# Nanobody mutations at the surface of a Bacteroides helix-turn-helix regulator

A lone tryptophan near the N terminus marked the binding site on the target, a helix-turn-helix transcriptional regulator from Bacteroides. All structures and outcomes described here came from computation, and none was measured experimentally.

Target sequence: MDWNFISTVKRHVENNIDNQSFNVETLCSLMGMSRTSFYNKLKSLTDQAPADYIRLIRLEYAIRLLKEGEHNITEISEMTGFNDARYFRQVFKKHFNVSPSQYGKKIREHR

Starting nanobody (VHH): QVQLVESGGGLVQPGRSLRLSCAASGYNISLVAMAWYRQAPGKQRELVASIGVSGKTKYADSVKGRFTISRDNGKNTVYLQMNSLKPEDTAVYYCNVFGFDYWGQGTQVTVSS

Residues were numbered sequentially along each chain, not by an antibody scheme. In the starting model, the binder's CDR1 loop lay against target Lys94, His95 and Phe96, and CDR2 met target Ser44 and Asp47. CDR3 covered a helical surface that included target Thr46, Tyr53, Leu56 and Glu60. Each candidate mutated the binder and was compared with the parent sequence, the best design up to that point.

## The CDR3 surface and its neighbours

Candidate 1 carried Tyr102→Val, replacing a CDR3 ring that grazed target Glu60, Ile63 and Phe96. It scored below the parent sequence. Valine made no lasting contact, suggesting that the longer reach of tyrosine mattered.

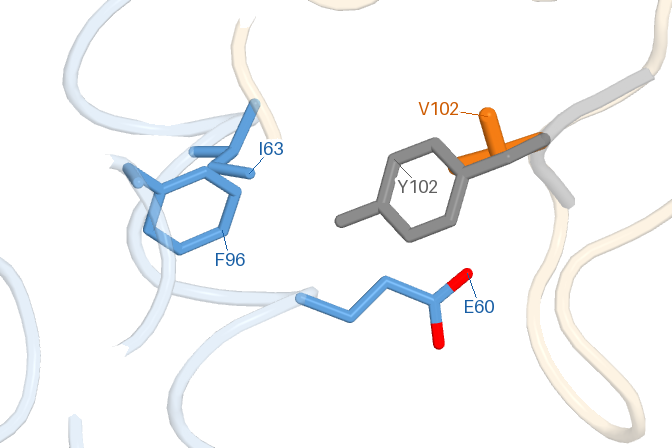
Tyr102→Val is shown with the old side chain in gray, the new one in orange, and target Glu60, Ile63 and Phe96 in blue. Each close-up shows one of several predicted models, with close polar atoms joined by dashes; the discussion ignores those that don't recur across predictions.

Candidate 2 combined Leu31→Tyr, Phe98→Tyr, Phe100→Met and Tyr102→Thr. Leu31 had rested on target Lys94 and His95, Phe98 on target Leu45 and Thr46, and Phe100 on target Tyr53, Leu56, Ile57 and Glu60. The set came out behind in the prediction. Tyr98 added contacts and binder Asp101 formed a salt bridge with target Lys10, but reduced packing by Tyr31 and Met100 may have outweighed these gains.

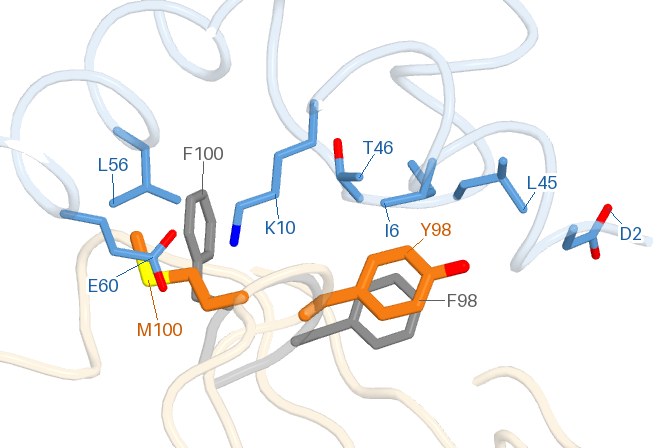
Phe100→Met and Phe98→Tyr appear with target Ile6, Leu45, Thr46, Leu56 and Glu60.

Candidate 3 made Asn28→Leu, Ser54→Asp, Gly99→His and Phe100→Tyr. Asn28 had hydrogen-bonded to target His95, Ser54 to target Asp47, and the Gly99 backbone to target Lys10 and Tyr53. It scored far below the parent sequence. The binder could not be placed reliably, and no single mutation could be blamed.

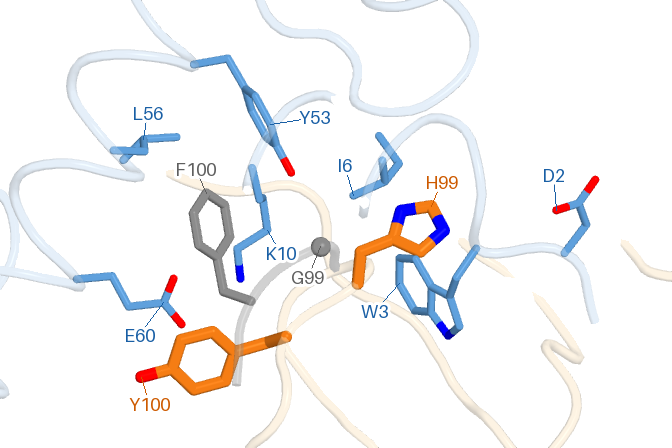
Phe100→Tyr and Gly99→His are overlaid on the parent pose near target Trp3, Lys10, Tyr53 and Glu60.

In candidate 4, Lys58→Ser accompanied Asp101→Tyr. Lys58 had hydrogen-bonded to target Ser44, and the Asp101 backbone to target Glu60. The pair was expected to hurt. Tyr101 kept the backbone bond and reached target Lys10 and Glu14, but Ser58 lost touch with the target and binder Asn28 stopped packing against target His95. Those losses plausibly dominated.

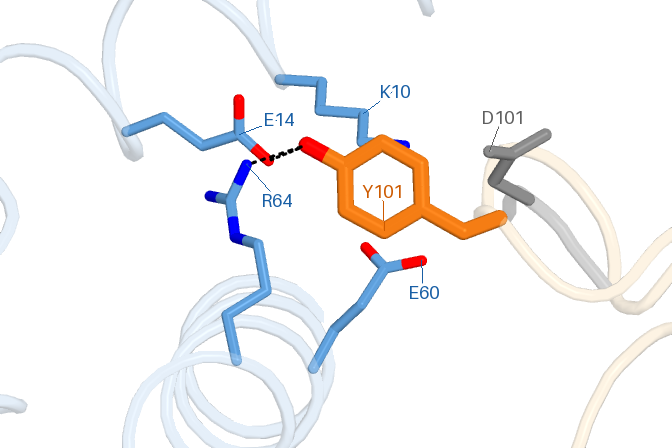
Asp101→Tyr is drawn with target Lys10, Glu14, Glu60 and Arg64.

## The patches around target His95 and Asp47

Candidate 5 introduced Tyr27→Arg and Asn28→Tyr in CDR1. Tyr27 had lain against target His95 and Phe96, while Asn28 had paired its backbone with that of the same histidine. The prediction put it far behind, with no dependable binding geometry. Disruption of this aromatic patch was a possible cause.

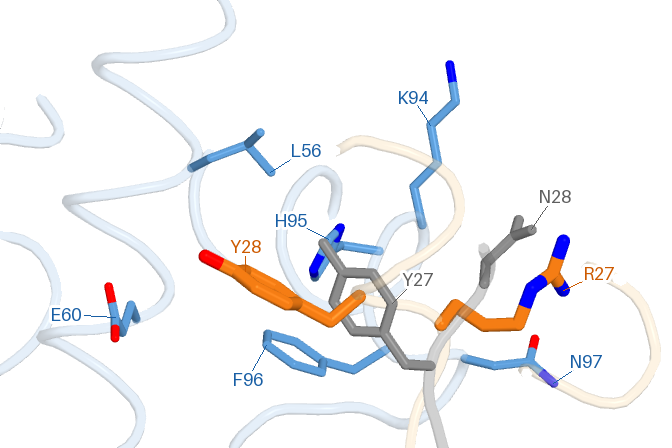
Tyr27→Arg and Asn28→Tyr appear beside target Lys94, His95, Phe96 and Asn97.

Gly52→Ser, in candidate 6, added a side chain where CDR2 had only brushed target Asp47. It scored below the parent sequence. Serine packed against that aspartate, but packing elsewhere on target Trp3, Leu45 and Tyr53 disappeared, perhaps because the added bulk shifted the binder.

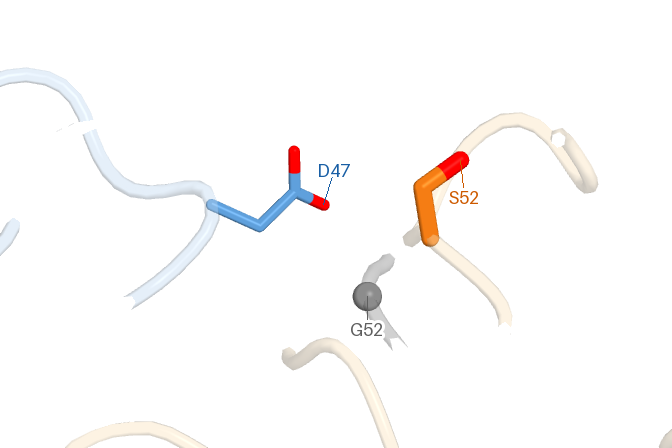
Gly52→Ser is shown next to target Asp47.

Candidate 7 carried Asn28→Asp, Leu31→Phe, Phe98→Glu and Phe100→Val. Both original CDR1 residues had touched target His95, and the phenylalanines had covered the surface around target Thr46 and Leu56. It came out far behind in the prediction and yielded no trustworthy complex. Placing a charge near target Leu45 was one of several possible liabilities.

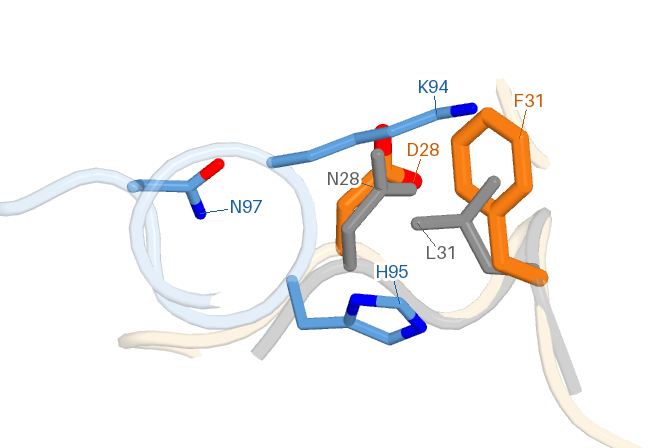
Leu31→Phe and Asn28→Asp are overlaid on the parent pose beside target Lys94, His95 and Asn97.

## The surface by target Trp3 and Thr46

Candidate 8 made Phe98→Tyr alone, adding a hydroxyl to the ring that met target Leu45 and Thr46. It came out ahead in the prediction and became the parent sequence. Tyr98 retained only the threonine contact, and binder Tyr37 lost its packing with target Trp3, so the contacts did not explain the gain.

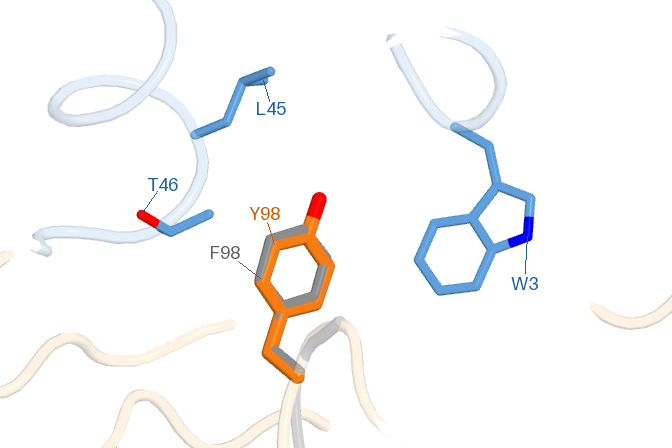
Phe98→Tyr is drawn with target Trp3, Leu45 and Thr46.

Gly99→Leu, in candidate 9, replaced a glycine whose backbone bonded to target Lys10. The mutation was expected to hurt. Leucine merely skimmed target Lys10 and Tyr53, and binder Tyr98 came off target Thr46. The loop, with these neighbours, apparently could not seat the larger residue.

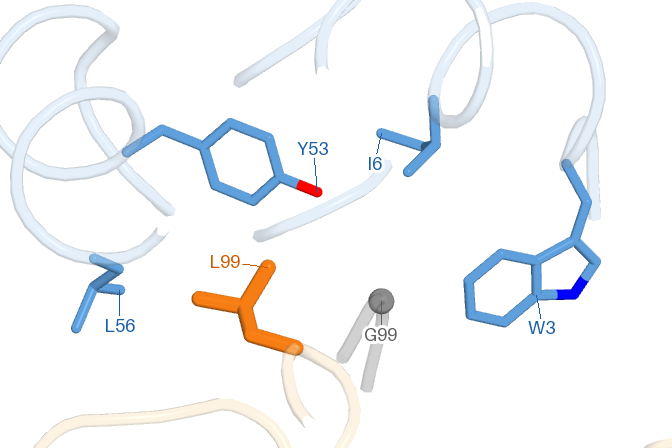
Gly99→Leu appears among target Trp3, Ile6, Tyr53 and Leu56.

## The rim at target His95 and Phe96

Candidate 10 carried only Asn28→Tyr. In the current parent sequence, the asparagine hydrogen-bonded to the backbone of target Lys94 in addition to engaging target His95. The candidate scored far below it and had no reliable placement. A bulky ring probably could not reproduce the close fit of the small amide.

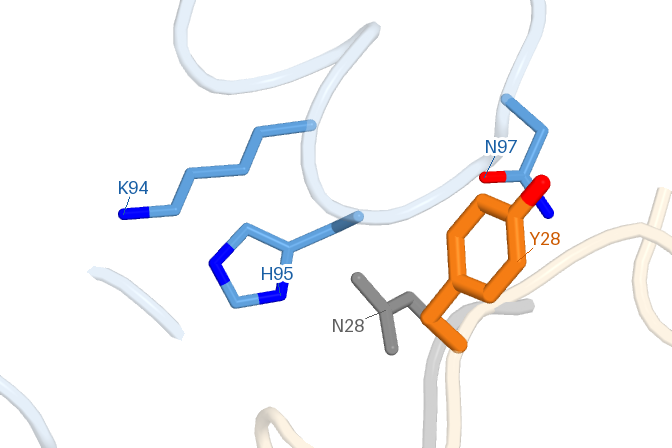
Asn28→Tyr is overlaid on the parent pose near target Lys94, His95 and Asn97.

In candidate 11, Tyr102→Met replaced a ring that now leaned on target Phe96. It fell behind in the prediction. Methionine preserved that contact and binder Tyr27 gained a hydrogen bond to target His95, leaving the decline unexplained.

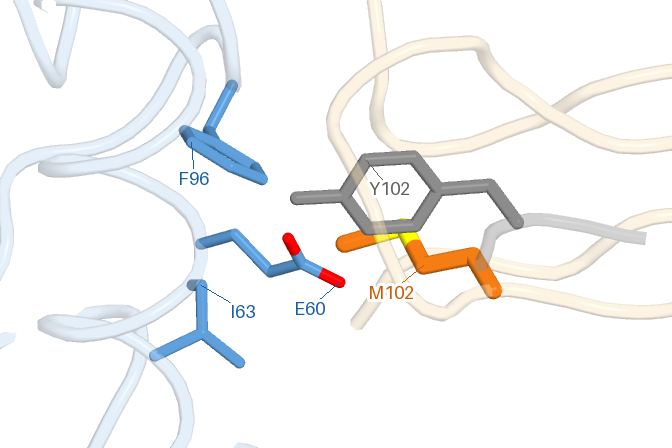
Tyr102→Met is shown with target Glu60, Ile63 and Phe96.

Candidate 12 combined Tyr27→Gln, Asn28→Tyr, Tyr98→Arg and Tyr102→His. Tyr98 had touched target Thr46, and the others the stretch from target Lys94 to Phe96. The set was expected to hurt greatly, and its bound arrangement was uncertain. Asn28→Tyr may have sufficed, given its effect alone.

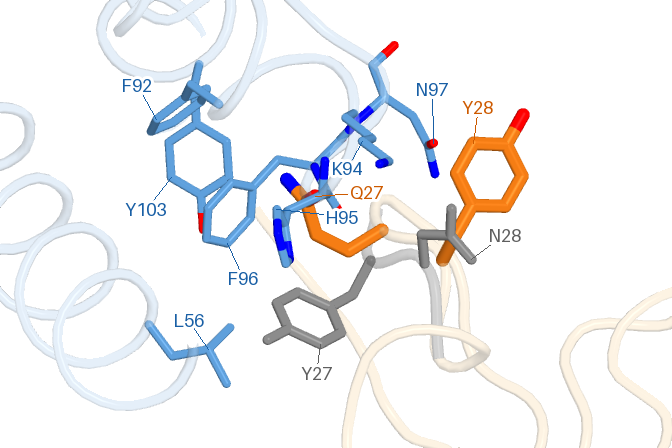
Asn28→Tyr and Tyr27→Gln are overlaid on the parent pose by target Lys94, His95 and Phe96.

## The target's Asp47 loop and aromatic rim

Candidate 13 placed Gly52→Glu at the CDR2 position that lightly touched target Asp47. It scored far below the parent sequence, without a credible bound model. Charge repulsion may have compounded the crowding suggested by serine at this position.

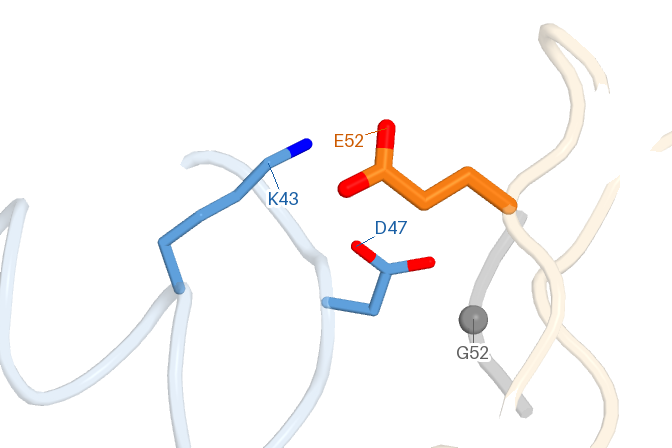
Gly52→Glu is drawn with target Lys43 and Asp47.

Candidate 14 made Tyr27→Val, Asn28→Leu, Asp101→Glu and Tyr102→Phe. The Asp101 backbone had bonded to target Glu60, while the rest had lined target His95 and Phe96. The prediction left it far behind and gave no settled orientation. The CDR1 mutations, being less conservative, were the likelier causes.

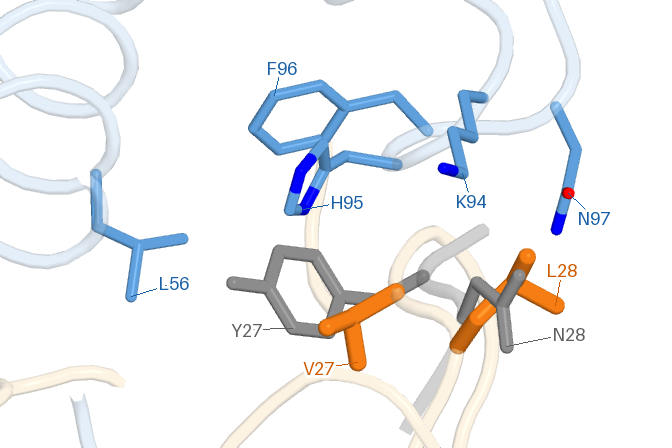
Asn28→Leu and Tyr27→Val are overlaid on the parent pose near target Leu56, His95 and Phe96.

Tyr102→Asp, in candidate 15, exchanged the ring against target Phe96 for a short acid. It was expected to hurt severely. No dependable complex emerged, but lost packing and repulsion from nearby target Glu60 could explain why aspartate fared so poorly.

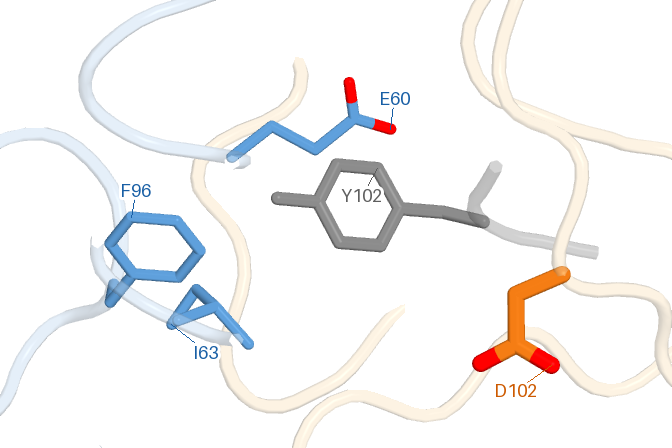
Tyr102→Asp is overlaid on the parent pose with target Glu60, Ile63 and Phe96.

Candidate 16 carried Asn28→His, Val32→Thr, Ala33→Tyr and Lys56→Tyr. Asn28 had bonded to target Lys94 and His95, and Val32 had met target Leu56. Ala33 had grazed target Thr46 and Gln48, and Lys56 had skirted target Lys43, Ser44 and Asp47. It scored far below the parent sequence and could not be positioned with confidence. Loss of Asn28 was again suspect, although the new rings might also have crowded the interface.

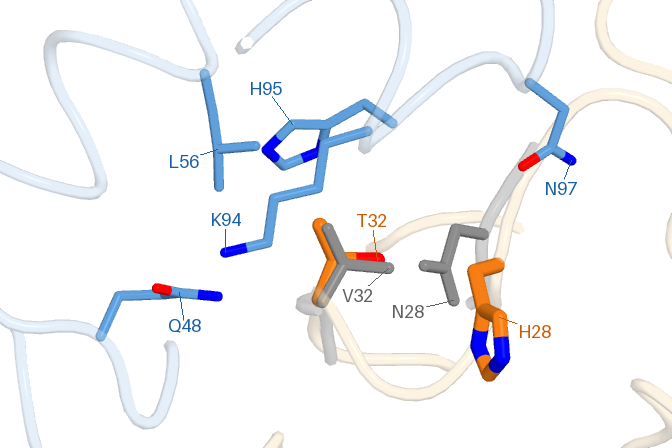
Asn28→His and Val32→Thr are overlaid on the parent pose beside target Gln48, Leu56, Lys94 and His95.

## The region around target Thr46 and Tyr53

Candidate 17 combined Ala33→Val, Lys56→Asn, Tyr98→Phe and Phe100→Leu. Ala33 and Lys56 had made only glancing contacts, Tyr98 had rested on target Thr46, and Phe100 on target Tyr53, Leu56, Ile57 and Glu60. It scored above the parent sequence, and all four mutations were carried forward. Val33 packed against target Thr46 and Asp47, Phe98 regained target Leu45, and Leu100 kept target Leu56 and Glu60. Asn56 made no stable contact, and binder Ser54 lost its bonds to target Asp47. Added nonpolar packing may have compensated, though no mutation could be credited separately.

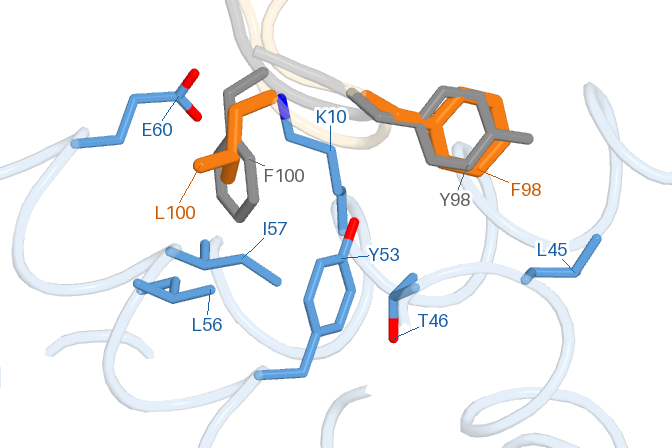
Phe100→Leu and Tyr98→Phe appear with target Leu45, Thr46, Tyr53, Leu56 and Glu60.

Candidate 18 paired Leu31→Tyr with Gly99→Leu. Leu31 had touched target Lys94 and His95 and bonded through its backbone to target Gln48, while the Gly99 backbone had bonded to target Tyr53. The pair came out ahead in the prediction and was retained. Tyr31 kept only target Lys94, whereas Leu99 nestled among target Trp3, Ile6, Thr46 and Tyr53, with backbone bonds to target Lys10 and Tyr53. Binder Leu47, in the framework, also reached target Trp3. Since Gly99→Leu had scored poorly in candidate 9, the smaller Leu100 may have made room for it, although Tyr31 or the other intervening mutations could have contributed.

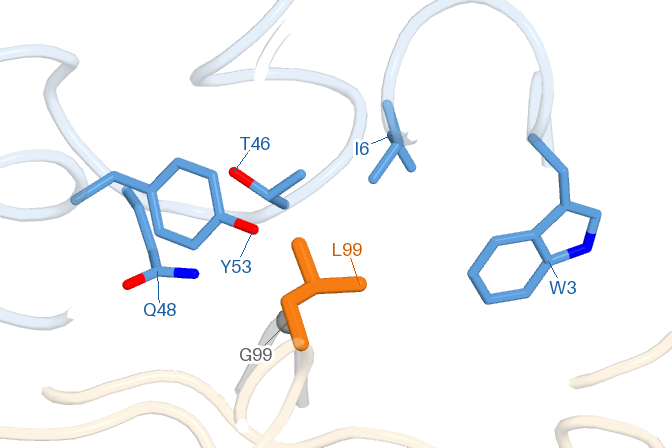
Gly99→Leu is shown among target Trp3, Ile6, Thr46, Gln48 and Tyr53.

## The interface as a whole

Candidate 18 was the best design overall, scoring far above the start with a confidently predicted interface. Its net mutations were Leu31→Tyr, Ala33→Val, Lys56→Asn, Gly99→Leu and Phe100→Leu.

Final sequence: QVQLVESGGGLVQPGRSLRLSCAASGYNISYVVMAWYRQAPGKQRELVASIGVSGNTKYADSVKGRFTISRDNGKNTVYLQMNSLKPEDTAVYYCNVFLLDYWGQGTQVTVSS

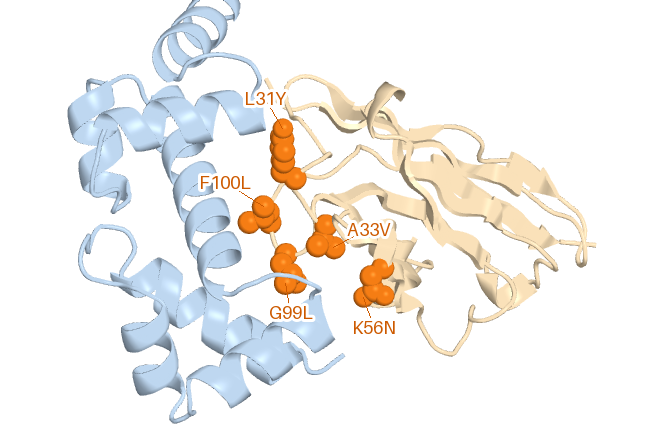
The final complex is shown with the target in pale blue, the binder in pale orange, and side chains that differ from the start as orange spheres.

The predictions favored a hydrophobic CDR3, with an aromatic ring at binder position 98 against target Thr46, leucine at 99 toward target Trp3 and Ile6, and leucine at 100 over target Leu56 and Ile57. Backbone hydrogen bonds to target Lys10, Tyr53 and Glu60 accompanied this packing. These choices depended on context, since Leu99 was favored only in a design that also held Tyr31, Val33, Phe98 and Leu100.

At the edges, the predictions favored keeping binder Tyr27 and Asn28 against target His95, Tyr102 against target Phe96, and Lys58 within reach of target Ser44, although Tyr27 and Lys58 were never mutated alone. They disfavored replacing Asn28, as every candidate that did so fell far behind. They also disfavored adding a side chain at binder Gly52 or removing the ring at 102, especially when this put an acid near target Asp47 or Glu60.